# Reading a Binder Interface on CheW, One Substitution at a Time

How does a small protein hold on to a surface made mostly of valine, isoleucine and proline? Such a patch rewards close hydrophobic contact but offers few side chains for polar bonds. Here those are chiefly asparagines and a few lysines, so the exposed backbone of the strands and loops matters too.

The target is the chemotaxis protein CheW from Bacillaceae, an adaptor that links chemoreceptors to a signalling kinase in bacteria. The binder is a 65-residue minibinder that meets it with two helices and the loop between them. Every structure and verdict below is a model's opinion of the interface, not a laboratory measurement.

Target sequence: MIDNTTEKLTKIVAFSINDKEYGVDVQNVVSIEKMMPITRVPNVPTYIKGVINLRGVIIPIIDLRSRFQIEEKPYDEHTRIIIMKVKDKRVGLIVDLANDVIQIDGEKLESQPEIIGVEKKQYIDGIMNIEDRLLIILNIEQIVNVQLSKRNEGGM

Starting binder sequence: FSAAFRRWLRSVLDFFEEYMPNPGPADVEEFLEIVRSNGDIYSAEEIRIVIAEVRRLYEEYLRRQ

Predicted structure:
């Protein structure tokens, strides 16, 4: 192998939101935590639930249901926070269930079909069928990007 | 200062800049309460430094308005 292409997607962390299965590159996952108290921060987008202090670092927490414009649900014993590292920053994602790490062949990533929720289209890298499971592979950079609310200056 | 403290400081300032783009004074004070709550991990002096840095960023934000 002389190819310097090292960003091949080969393992994902699988998780569920609203009974659909999603995946993120394991190389971006720092840890998977049980729910813990989240400190609310004022004047942030509604999908930012607040921050946690994880081992001395504050980490913003995004509720993926809210980010995908799906109705939030009460947290339960299966709810997890997936701590992601994206570039040089850490962000936590609240998901309904996180229960698997899957070996995959990234060349089998397919273009997404017509996805029902148009707002989700920007967050998806593609889909994958694995052993009769349909997994939606997420673009983490788009998910964690706080679209500084149109107010942040557009040239002001 | 320790590597842990520097990571904490950076995480606080990054959050303030990226996730609080239009803070009012009350917003800043509520955020600073989160910083103050770390006395079980960081010293009073370390907390004071982080508070001062957040306030410095807020004053820079105000000057740019």
């Amino acid at each position: 192998m002389i190819d310097n292409t090292t960003e091949k997607l080969t393992k994902i962390v699988a998780f569920s939101i609203n009974d659909k299965e999603y995946g993120v590159d394991v190389q971006n996952v720092v840890s998977i935590e049980k729910m813990m108290p989240i400190t609310r921060v004022p004047n942030v987008p509604t999908y930012i639930k607040g921050v946690i202090n994880l081992r001395g670092v504050i980490i913003p927490i995004i509720d993926l249901r809210s980010r995908f414009q799906i109705e939030e649900k009460p947290y339960d014993e299966h709810t997890r926070i997936i701590i992601m590292k994206v570039k040089d920053k850490r962000v936590g994602l609240i998901v309904d269930l996180a229960n698997d790490v899957i070996q995959i062949d990234g060349e089998k990533l397919e273009s997404q079909p017509e996805i029902i929720g148009v707002e989700k289209k920007q967050y998806i890298d593609g889909i994958m069928n694995i052993e009769d499971r349909l997994l939606i592979i997420l673009n983490i950079e788009q998910i964690v990007n706080v679209q500084l609310s149109k107010r942040n200056e557009g040239g002001m | 200062f320790s590597a842990a403290f520097r990571r904490w400081l950076r995480s606080v300032l990054d959050f303030f800049e990226e996730y609080m783009p239009n803070p009012g004074p009350a917003d800043v004070e509520e955020f600073l309460e989160i910083v103050r709550s770390n006395g079980d991990i960081y010293s009073a002096e370390e907390i004071r430094i982080v508070i001062a840095e957040v306030r410095r960023l807020y004053e820079e934000y105000l000057r740019r308005q």

Each trial changes the working design, which is replaced only when a variant is predicted to do better.

## Trial 1: Met20Val

Where does the Met20Val variant stand relative to the working design in binding the target? Behind it, by prediction, so Met20 stays. This residue sits in the binder's loop, where its side chain rests against the target's Val41. The model finds no settled placement for the valine variant. Valine is shorter than methionine, so it may reach the hydrophobic surface less well.

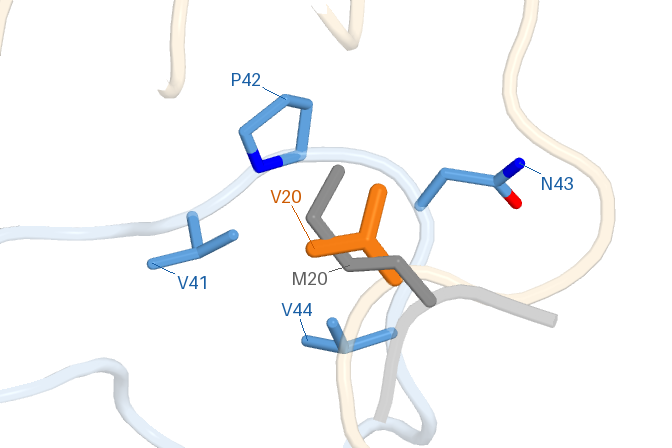
Met20Val laid onto the earlier design's pose, with the old side chain gray, the new one orange, and target residues Val41, Pro42, Asn43 and Val44 blue. Here and below, any dashes link polar atoms that lie close in one sampled model; the text goes by what most predictions agree on, which may be fewer bonds.

## Trial 2: Tyr19Met and Glu30Val

Is the variant carrying Tyr19Met and Glu30Val predicted to bind the target more strongly? No, it appears to bind more weakly, and the working design is kept. Tyr19, late in helix 1, lies against the target's Ile48, Pro60 and Val146; Glu30, in helix 2, lies against Pro42. Neither replacement gets a dependable pose. Losing tyrosine's aromatic ring may hurt, but the pair cannot show which substitution is responsible.

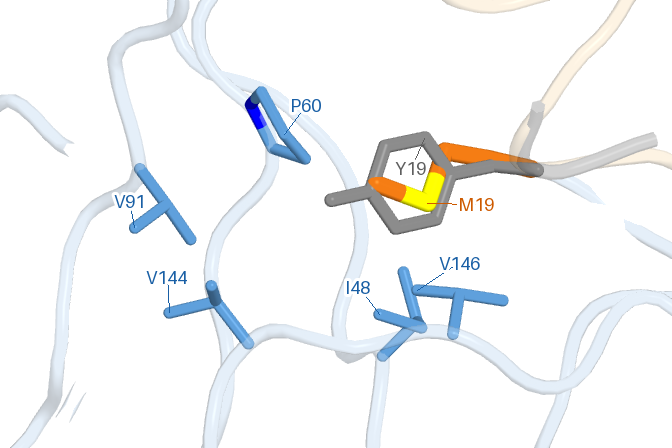
Tyr19Met, with target residues Ile48, Pro60, Val91, Val144 and Val146.

## Trial 3: Phe15Ile

Which is predicted to bind the target more tightly, the Phe15Ile variant or the working design? The working design does, and it carries on unchanged. Phe15 is in helix 1, and its ring covers the target's Val41, Val51 and Pro60. The variant's contacts cannot be read with confidence. Isoleucine is hydrophobic too, but smaller and without a ring, so it probably covers less of this patch.

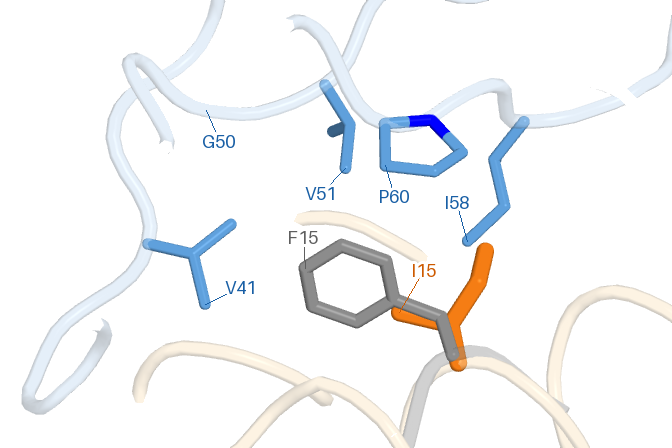
Phe15Ile laid onto the earlier design's pose, with target residues Val41, Gly50, Val51, Ile58 and Pro60.

## Trial 4: Pro21Ile

If the Pro21Ile variant were built, would it beat the working design at binding the target? Most likely, yes, and by a large predicted margin; it becomes the working design. Pro21, in the loop, touches only the target's Leu148. Ile21 keeps that contact, adds Pro45, and forms backbone hydrogen bonds with Asn43, one of them backbone to backbone. The whole pose shifts, and the binder's Asp14 now meets Lys89. A likely reason is that proline's ring limits backbone hydrogen bonding, a limit isoleucine lacks.

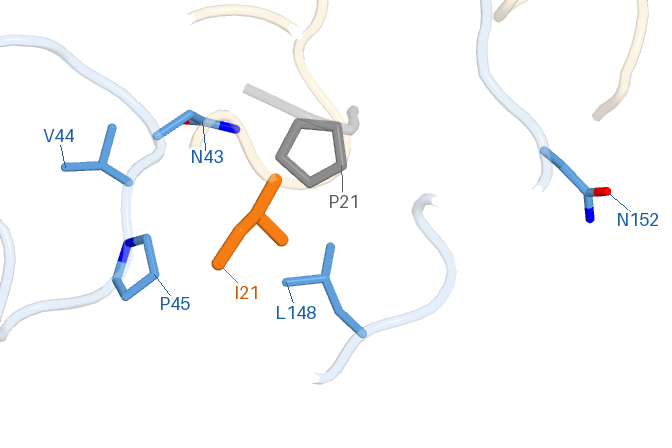
Pro21Ile, with target residues Asn43, Val44, Pro45, Leu148 and Asn152.

## Trial 5: Asn22Glu

Where does the Asn22Glu variant stand relative to the working design? Level with it, according to the model, so Asn22 remains. This loop residue uses its backbone, not its side chain, to hydrogen-bond to the target's Asn43, and Glu22 does the same. That probably explains why the new side chain matters so little.

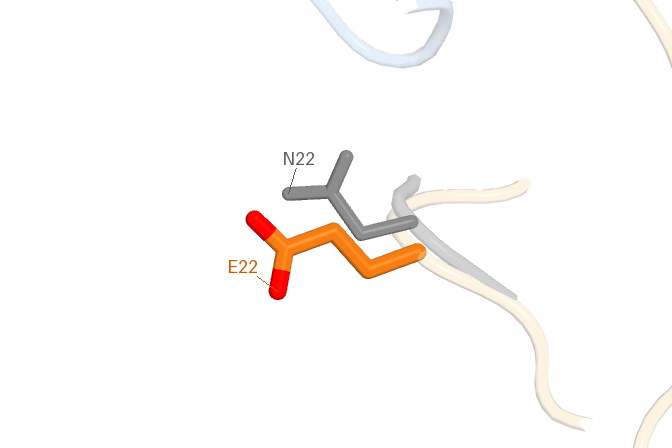
Asn22Glu, with no target residue close enough to be drawn.

## Trial 6: Glu18Thr and Phe31Tyr

Does the variant with Glu18Thr and Phe31Tyr look like the stronger binder? Yes, it is predicted to bind more strongly, and both substitutions are carried forward. In helix 1, Glu18 forms a salt bridge with the target's Lys89 and a backbone hydrogen bond to Lys150; Thr18 makes only light contacts around Lys89 and Val146. In helix 2, Phe31 touches Ile58, while Tyr31 reaches Val41 as well. The added contact at position 31 may help, but the contacts alone do not explain why losing the salt bridge is tolerated.

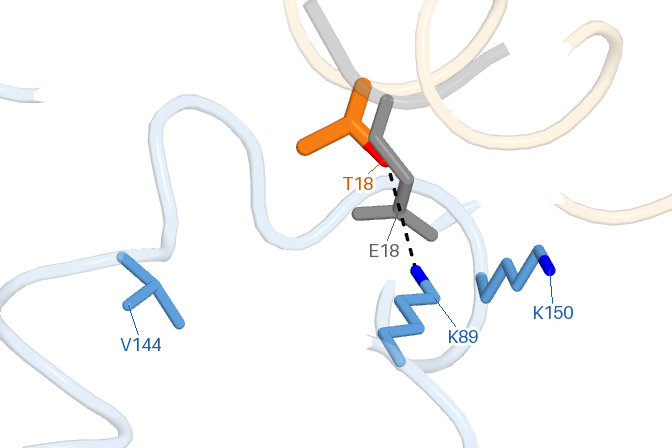
Glu18Thr, with target residues Lys89, Val144 and Lys150.

## Trial 7: Ser11Trp and Asn22His

Compare the variant carrying Ser11Trp and Asn22His with the working design: which is expected to bind more tightly? The working design, by a wide margin, so it stays. Ser11, in helix 1, contacts the target's Ile58 and uses its side chain to hydrogen-bond to that residue's backbone. Asn22 has only a slight contact with Asn43 here. The variant's pose is too uncertain to read. Tryptophan is far larger than serine and may not fit, though the two substitutions are not separated.

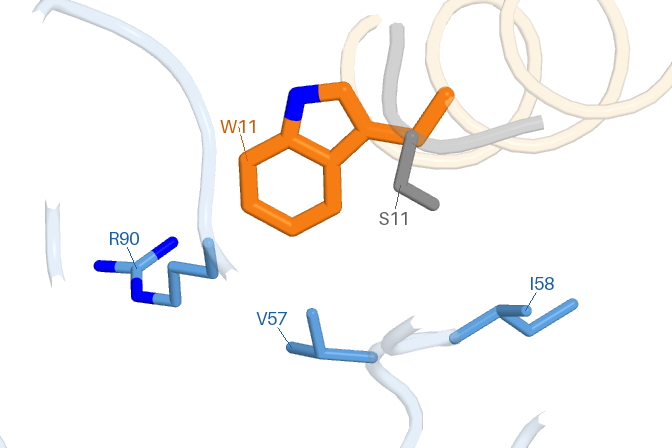
Ser11Trp, with target residues Val57, Ile58 and Arg90.

## Trial 8: Trp8Phe

Suppose the Trp8Phe variant were made: would it outdo the working design on this target? Probably yes, the model suggests, and Phe8 is carried forward. Trp8, in helix 1, only grazes the target's Gly56, Val57 and Ile58, whereas Phe8 sits firmly against Ile58. Elsewhere contacts are traded: Thr18 gains Val146 and Asn38 gains Asn53, Ile34 swaps Val51 for Val41, and Tyr31 and Ile41 each lose one. The smaller aromatic ring may simply fit better.

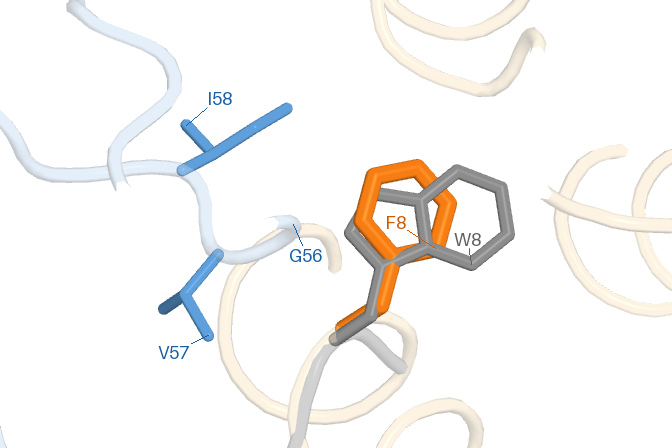
Trp8Phe, with target residues Gly56, Val57 and Ile58.

## Trial 9: Thr18Asp and Asn22Glu

Where does the variant with Thr18Asp and Asn22Glu stand against the working design? Ahead of it, by prediction, and both substitutions are kept. Thr18 hydrogen-bonds to the target's Lys89 and touches Val146; Asp18 forms a salt bridge with Lys89 instead. At position 22 the backbone bond to Asn43 is unchanged. Opposite charges offer a plausible reason, and since Asn22Glu alone came out level in an earlier background, Asp18 is the likelier contributor, though not a proven one.

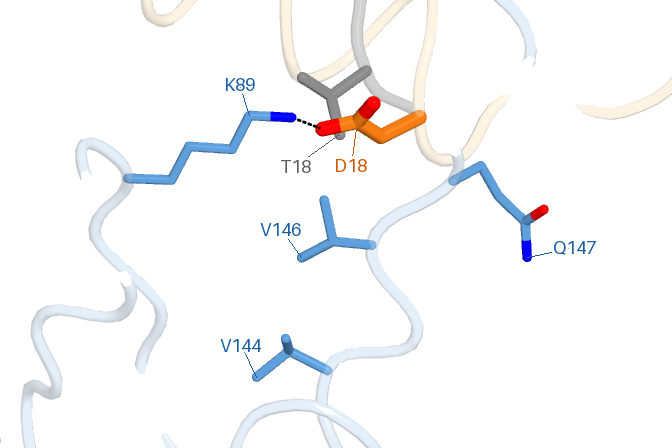
Thr18Asp, with target residues Lys89, Val144, Val146 and Gln147.

## Trial 10: Tyr19Gln and Met20Leu

Is the variant with Tyr19Gln and Met20Leu predicted to bind more strongly? No, it appears much weaker, and the working design stands. Tyr19 now covers the target's Ile48 and Pro60 and hydrogen-bonds through its side chain to the backbone of Val144; Met20 lies on Val41 and Pro42. No trustworthy pose emerges for the variant. Glutamine is polar and has no ring, a poor match for a hydrophobic surface, but Met20Leu may share the blame.

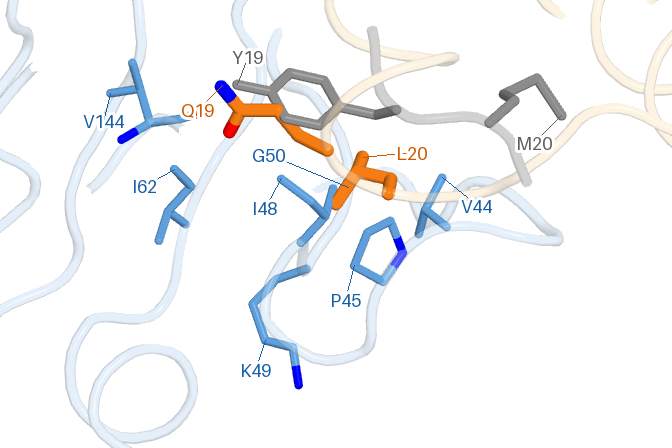
Tyr19Gln and Met20Leu laid onto the earlier design's pose, with target residues Val44, Pro45, Ile48, Lys49, Gly50, Ile62 and Val144.

## Trial 11: Glu17Ala and Tyr19Val

Between the variant carrying Glu17Ala and Tyr19Val and the working design, which should hold the target more tightly? The working design, by a large predicted margin, and it is retained. Glu17, in helix 1, has just a faint contact with the target's Ser149, which alanine loses. Val19 still meets Ile48 and adds Val44 and Val146, but loses Pro60 and the hydrogen bond to Val144's backbone. The pose shifts too, and Tyr31 leaves Val41. Valine cannot make tyrosine's side-chain hydrogen bond, which may account for part of the drop.

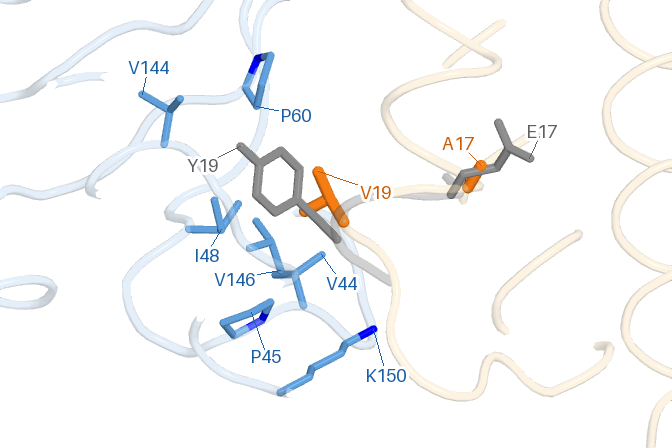
Tyr19Val and Glu17Ala, with target residues Val44, Pro45, Ile48, Pro60, Val144, Val146 and Lys150.

## Trial 12: Asn38Tyr and Ile41Leu

Would the variant with Asn38Tyr and Ile41Leu, if built, beat the working design? Most likely, yes, on the model's view, and both substitutions are carried forward. Asn38, in helix 2, contacts the target's Asn53 and Ile58; Tyr38 keeps both and adds Gly56. Position 41 makes only slight contact either way. Tyr42 also gains Gly56, while Tyr31 and Ile34 lose Val41. The larger aromatic side chain at 38 may explain the gain, though the pair leaves this open.

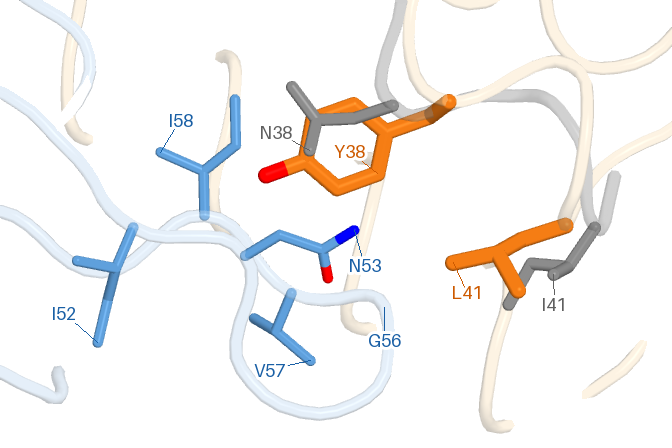
Asn38Tyr and Ile41Leu, with target residues Ile52, Asn53, Gly56, Val57 and Ile58.

## Trial 13: Glu22Asp

Where does the Glu22Asp variant stand relative to the working design? Level with it, by prediction, so Glu22 stays. Both residues make the same backbone hydrogen bond to the target's Asn43 from the loop. The acid's side-chain length seems to matter little here.

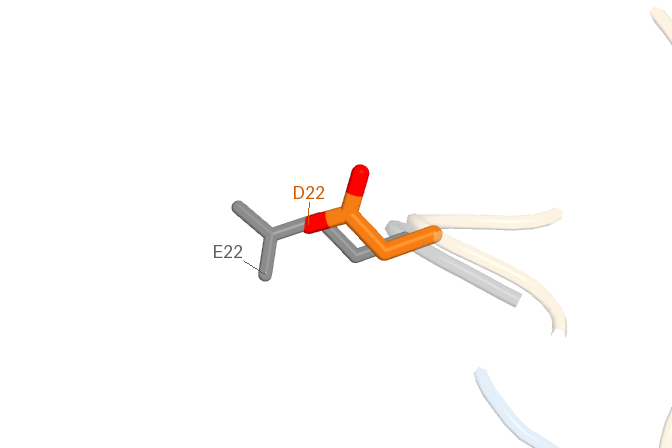
Glu22Asp, with no target residue close enough to be drawn.

## Trial 14: Asp27Tyr and Glu30Arg

Is the variant with Asp27Tyr and Glu30Arg predicted to be the stronger binder? No, it appears far weaker, and the working design is kept. Asp27, in helix 2, touches the target's Pro42 and Asn43 and hydrogen-bonds to Asn43. Tyr27 keeps the touch but not the bond, and Arg30 still lies on Pro42, as Glu30 did. Met20 also loses Val41 and Pro42. The missing polar bond may contribute, but the two substitutions cannot be told apart.

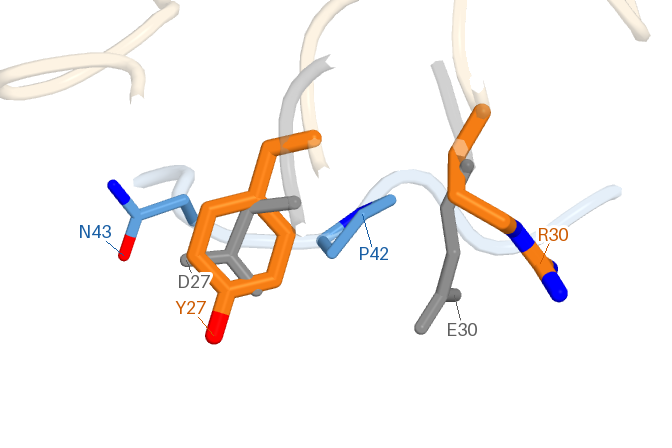
Asp27Tyr and Glu30Arg, with target residues Pro42 and Asn43.

## Trial 15: Leu13Tyr and Tyr19Met

Which is expected to bind more tightly, the variant with Leu13Tyr and Tyr19Met or the working design? The working design, again by a large margin, so neither substitution is adopted. Position 13, in helix 1, has no lasting contact with the target before or after. Met19 keeps Ile48, Pro60 and Val146 but loses the hydrogen bond to Val144's backbone, and Phe15 loses Ile48. Methionine cannot replace that side-chain bond, a possible reason, though Leu13Tyr may matter as well.

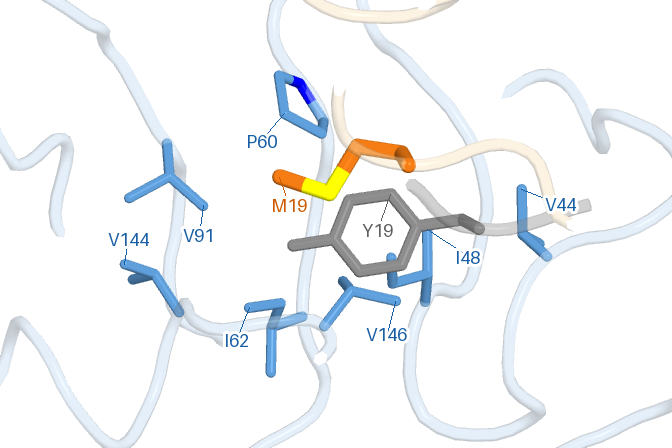
Tyr19Met, with target residues Val44, Ile48, Pro60, Ile62, Val91, Val144 and Val146.

## Trial 16: Phe5Gln and Leu9Met

Assuming the variant with Phe5Gln and Leu9Met were built, would it beat the working design? Probably not; it is predicted to fall far short, and the working design remains. Both positions are in helix 1, and neither holds a steady contact with the target in either version, so the interface does not explain the result. One possibility is that polar glutamine disturbs the binder's own hydrophobic packing.

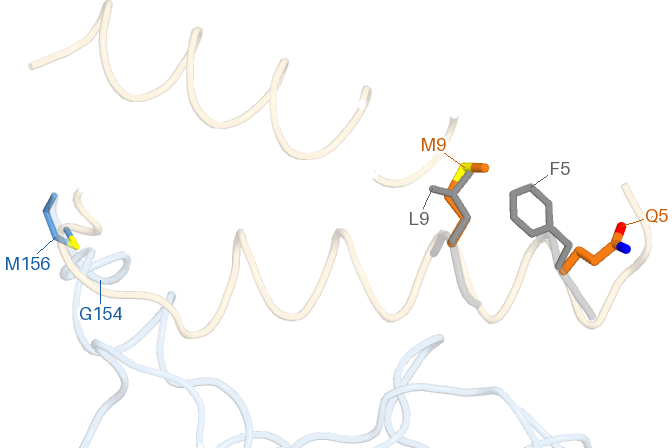
Leu9Met and Phe5Gln, with target residues Gly154 and Met156.

## Trial 17: Glu17Asp

Where does the Glu17Asp variant stand relative to the working design? About level, the model predicts, so Glu17 stays. In helix 1, Glu17 makes a faint contact with the target's Lys150, and Asp17 makes none that lasts. So little was at stake that its loss probably costs little.

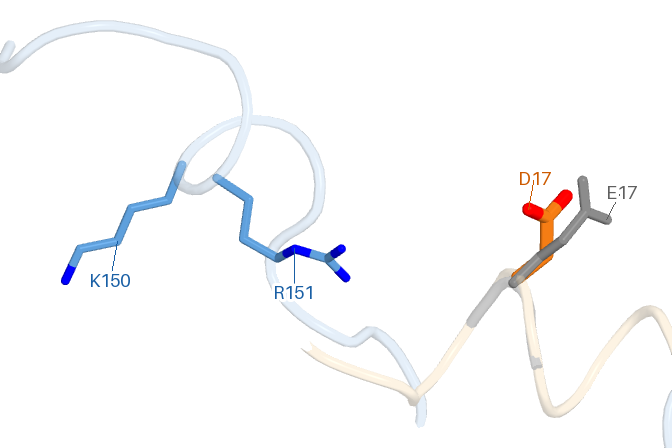
Glu17Asp, with target residues Lys150 and Arg151.

## Trial 18: Asp18Met and Tyr38Phe

Is the variant with Asp18Met and Tyr38Phe predicted to bind more strongly? No, it appears weaker, and the working design is unchanged. Asp18 has a salt bridge with the target's Lys89 and touches Val146; Met18 merely lies against Lys89. Phe38 gives up Gly56 but gains Val51, Ile52 and a backbone hydrogen bond to Asn53, and Ile34 gains Val41. Those gains do not rescue the variant, perhaps because uncharged methionine cannot pair with lysine's charge.

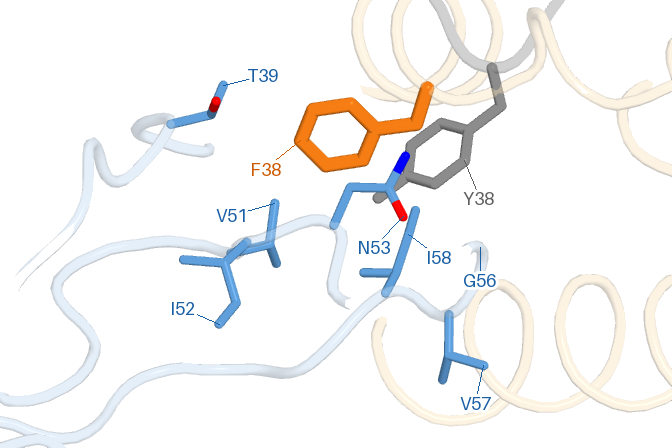
Tyr38Phe, with target residues Thr39, Val51, Ile52, Asn53, Gly56, Val57 and Ile58.

## The best design

The best design is the one carried forward from the Asn38Tyr and Ile41Leu trial. It is predicted to bind far better than the starting binder.

Final binder sequence: FSAAFRRFLRSVLDFFEDYMIEPGPADVEEYLEIVRSYGDLYSAEEIRIVIAEVRRLYEEYLRRQ

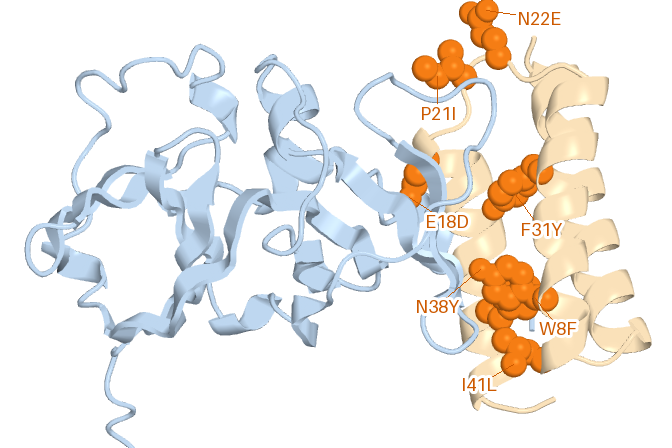
The whole final complex, target pale blue and binder pale orange, with side chains that differ from the start as orange spheres.

## What this target wants from a binder

The predictions favor a hydrophobic core with a few well-placed polar bonds. Phe15 and Met20 anchor it against Val41 and its neighbors: Phe15 is best left as a large aromatic, and Met20 as a long, flexible side chain, since isoleucine and valine each did worse there alone. Phe8 suits Ile58 better than tryptophan does. Tyr19 offers both a ring and a hydrogen bond; methionine, glutamine and valine all appeared in weaker variants, though always with a second substitution.

In the loop, the clearest lesson is to avoid proline at position 21, where isoleucine brings backbone bonds to Asn43. Position 22 also works through its backbone, so asparagine, glutamate and aspartate serve about equally.

Other advice is more tentative, because the substitutions came in pairs. An acid at 18 suits Lys89, yet threonine replaced glutamate there in a better pair. A small serine at 11, an acid at 27 and a tyrosine at 38 also look favorable. Finally, residues that never touch the target deserve care: the changes at positions 5 and 9 came with a large predicted loss that the interface does not explain.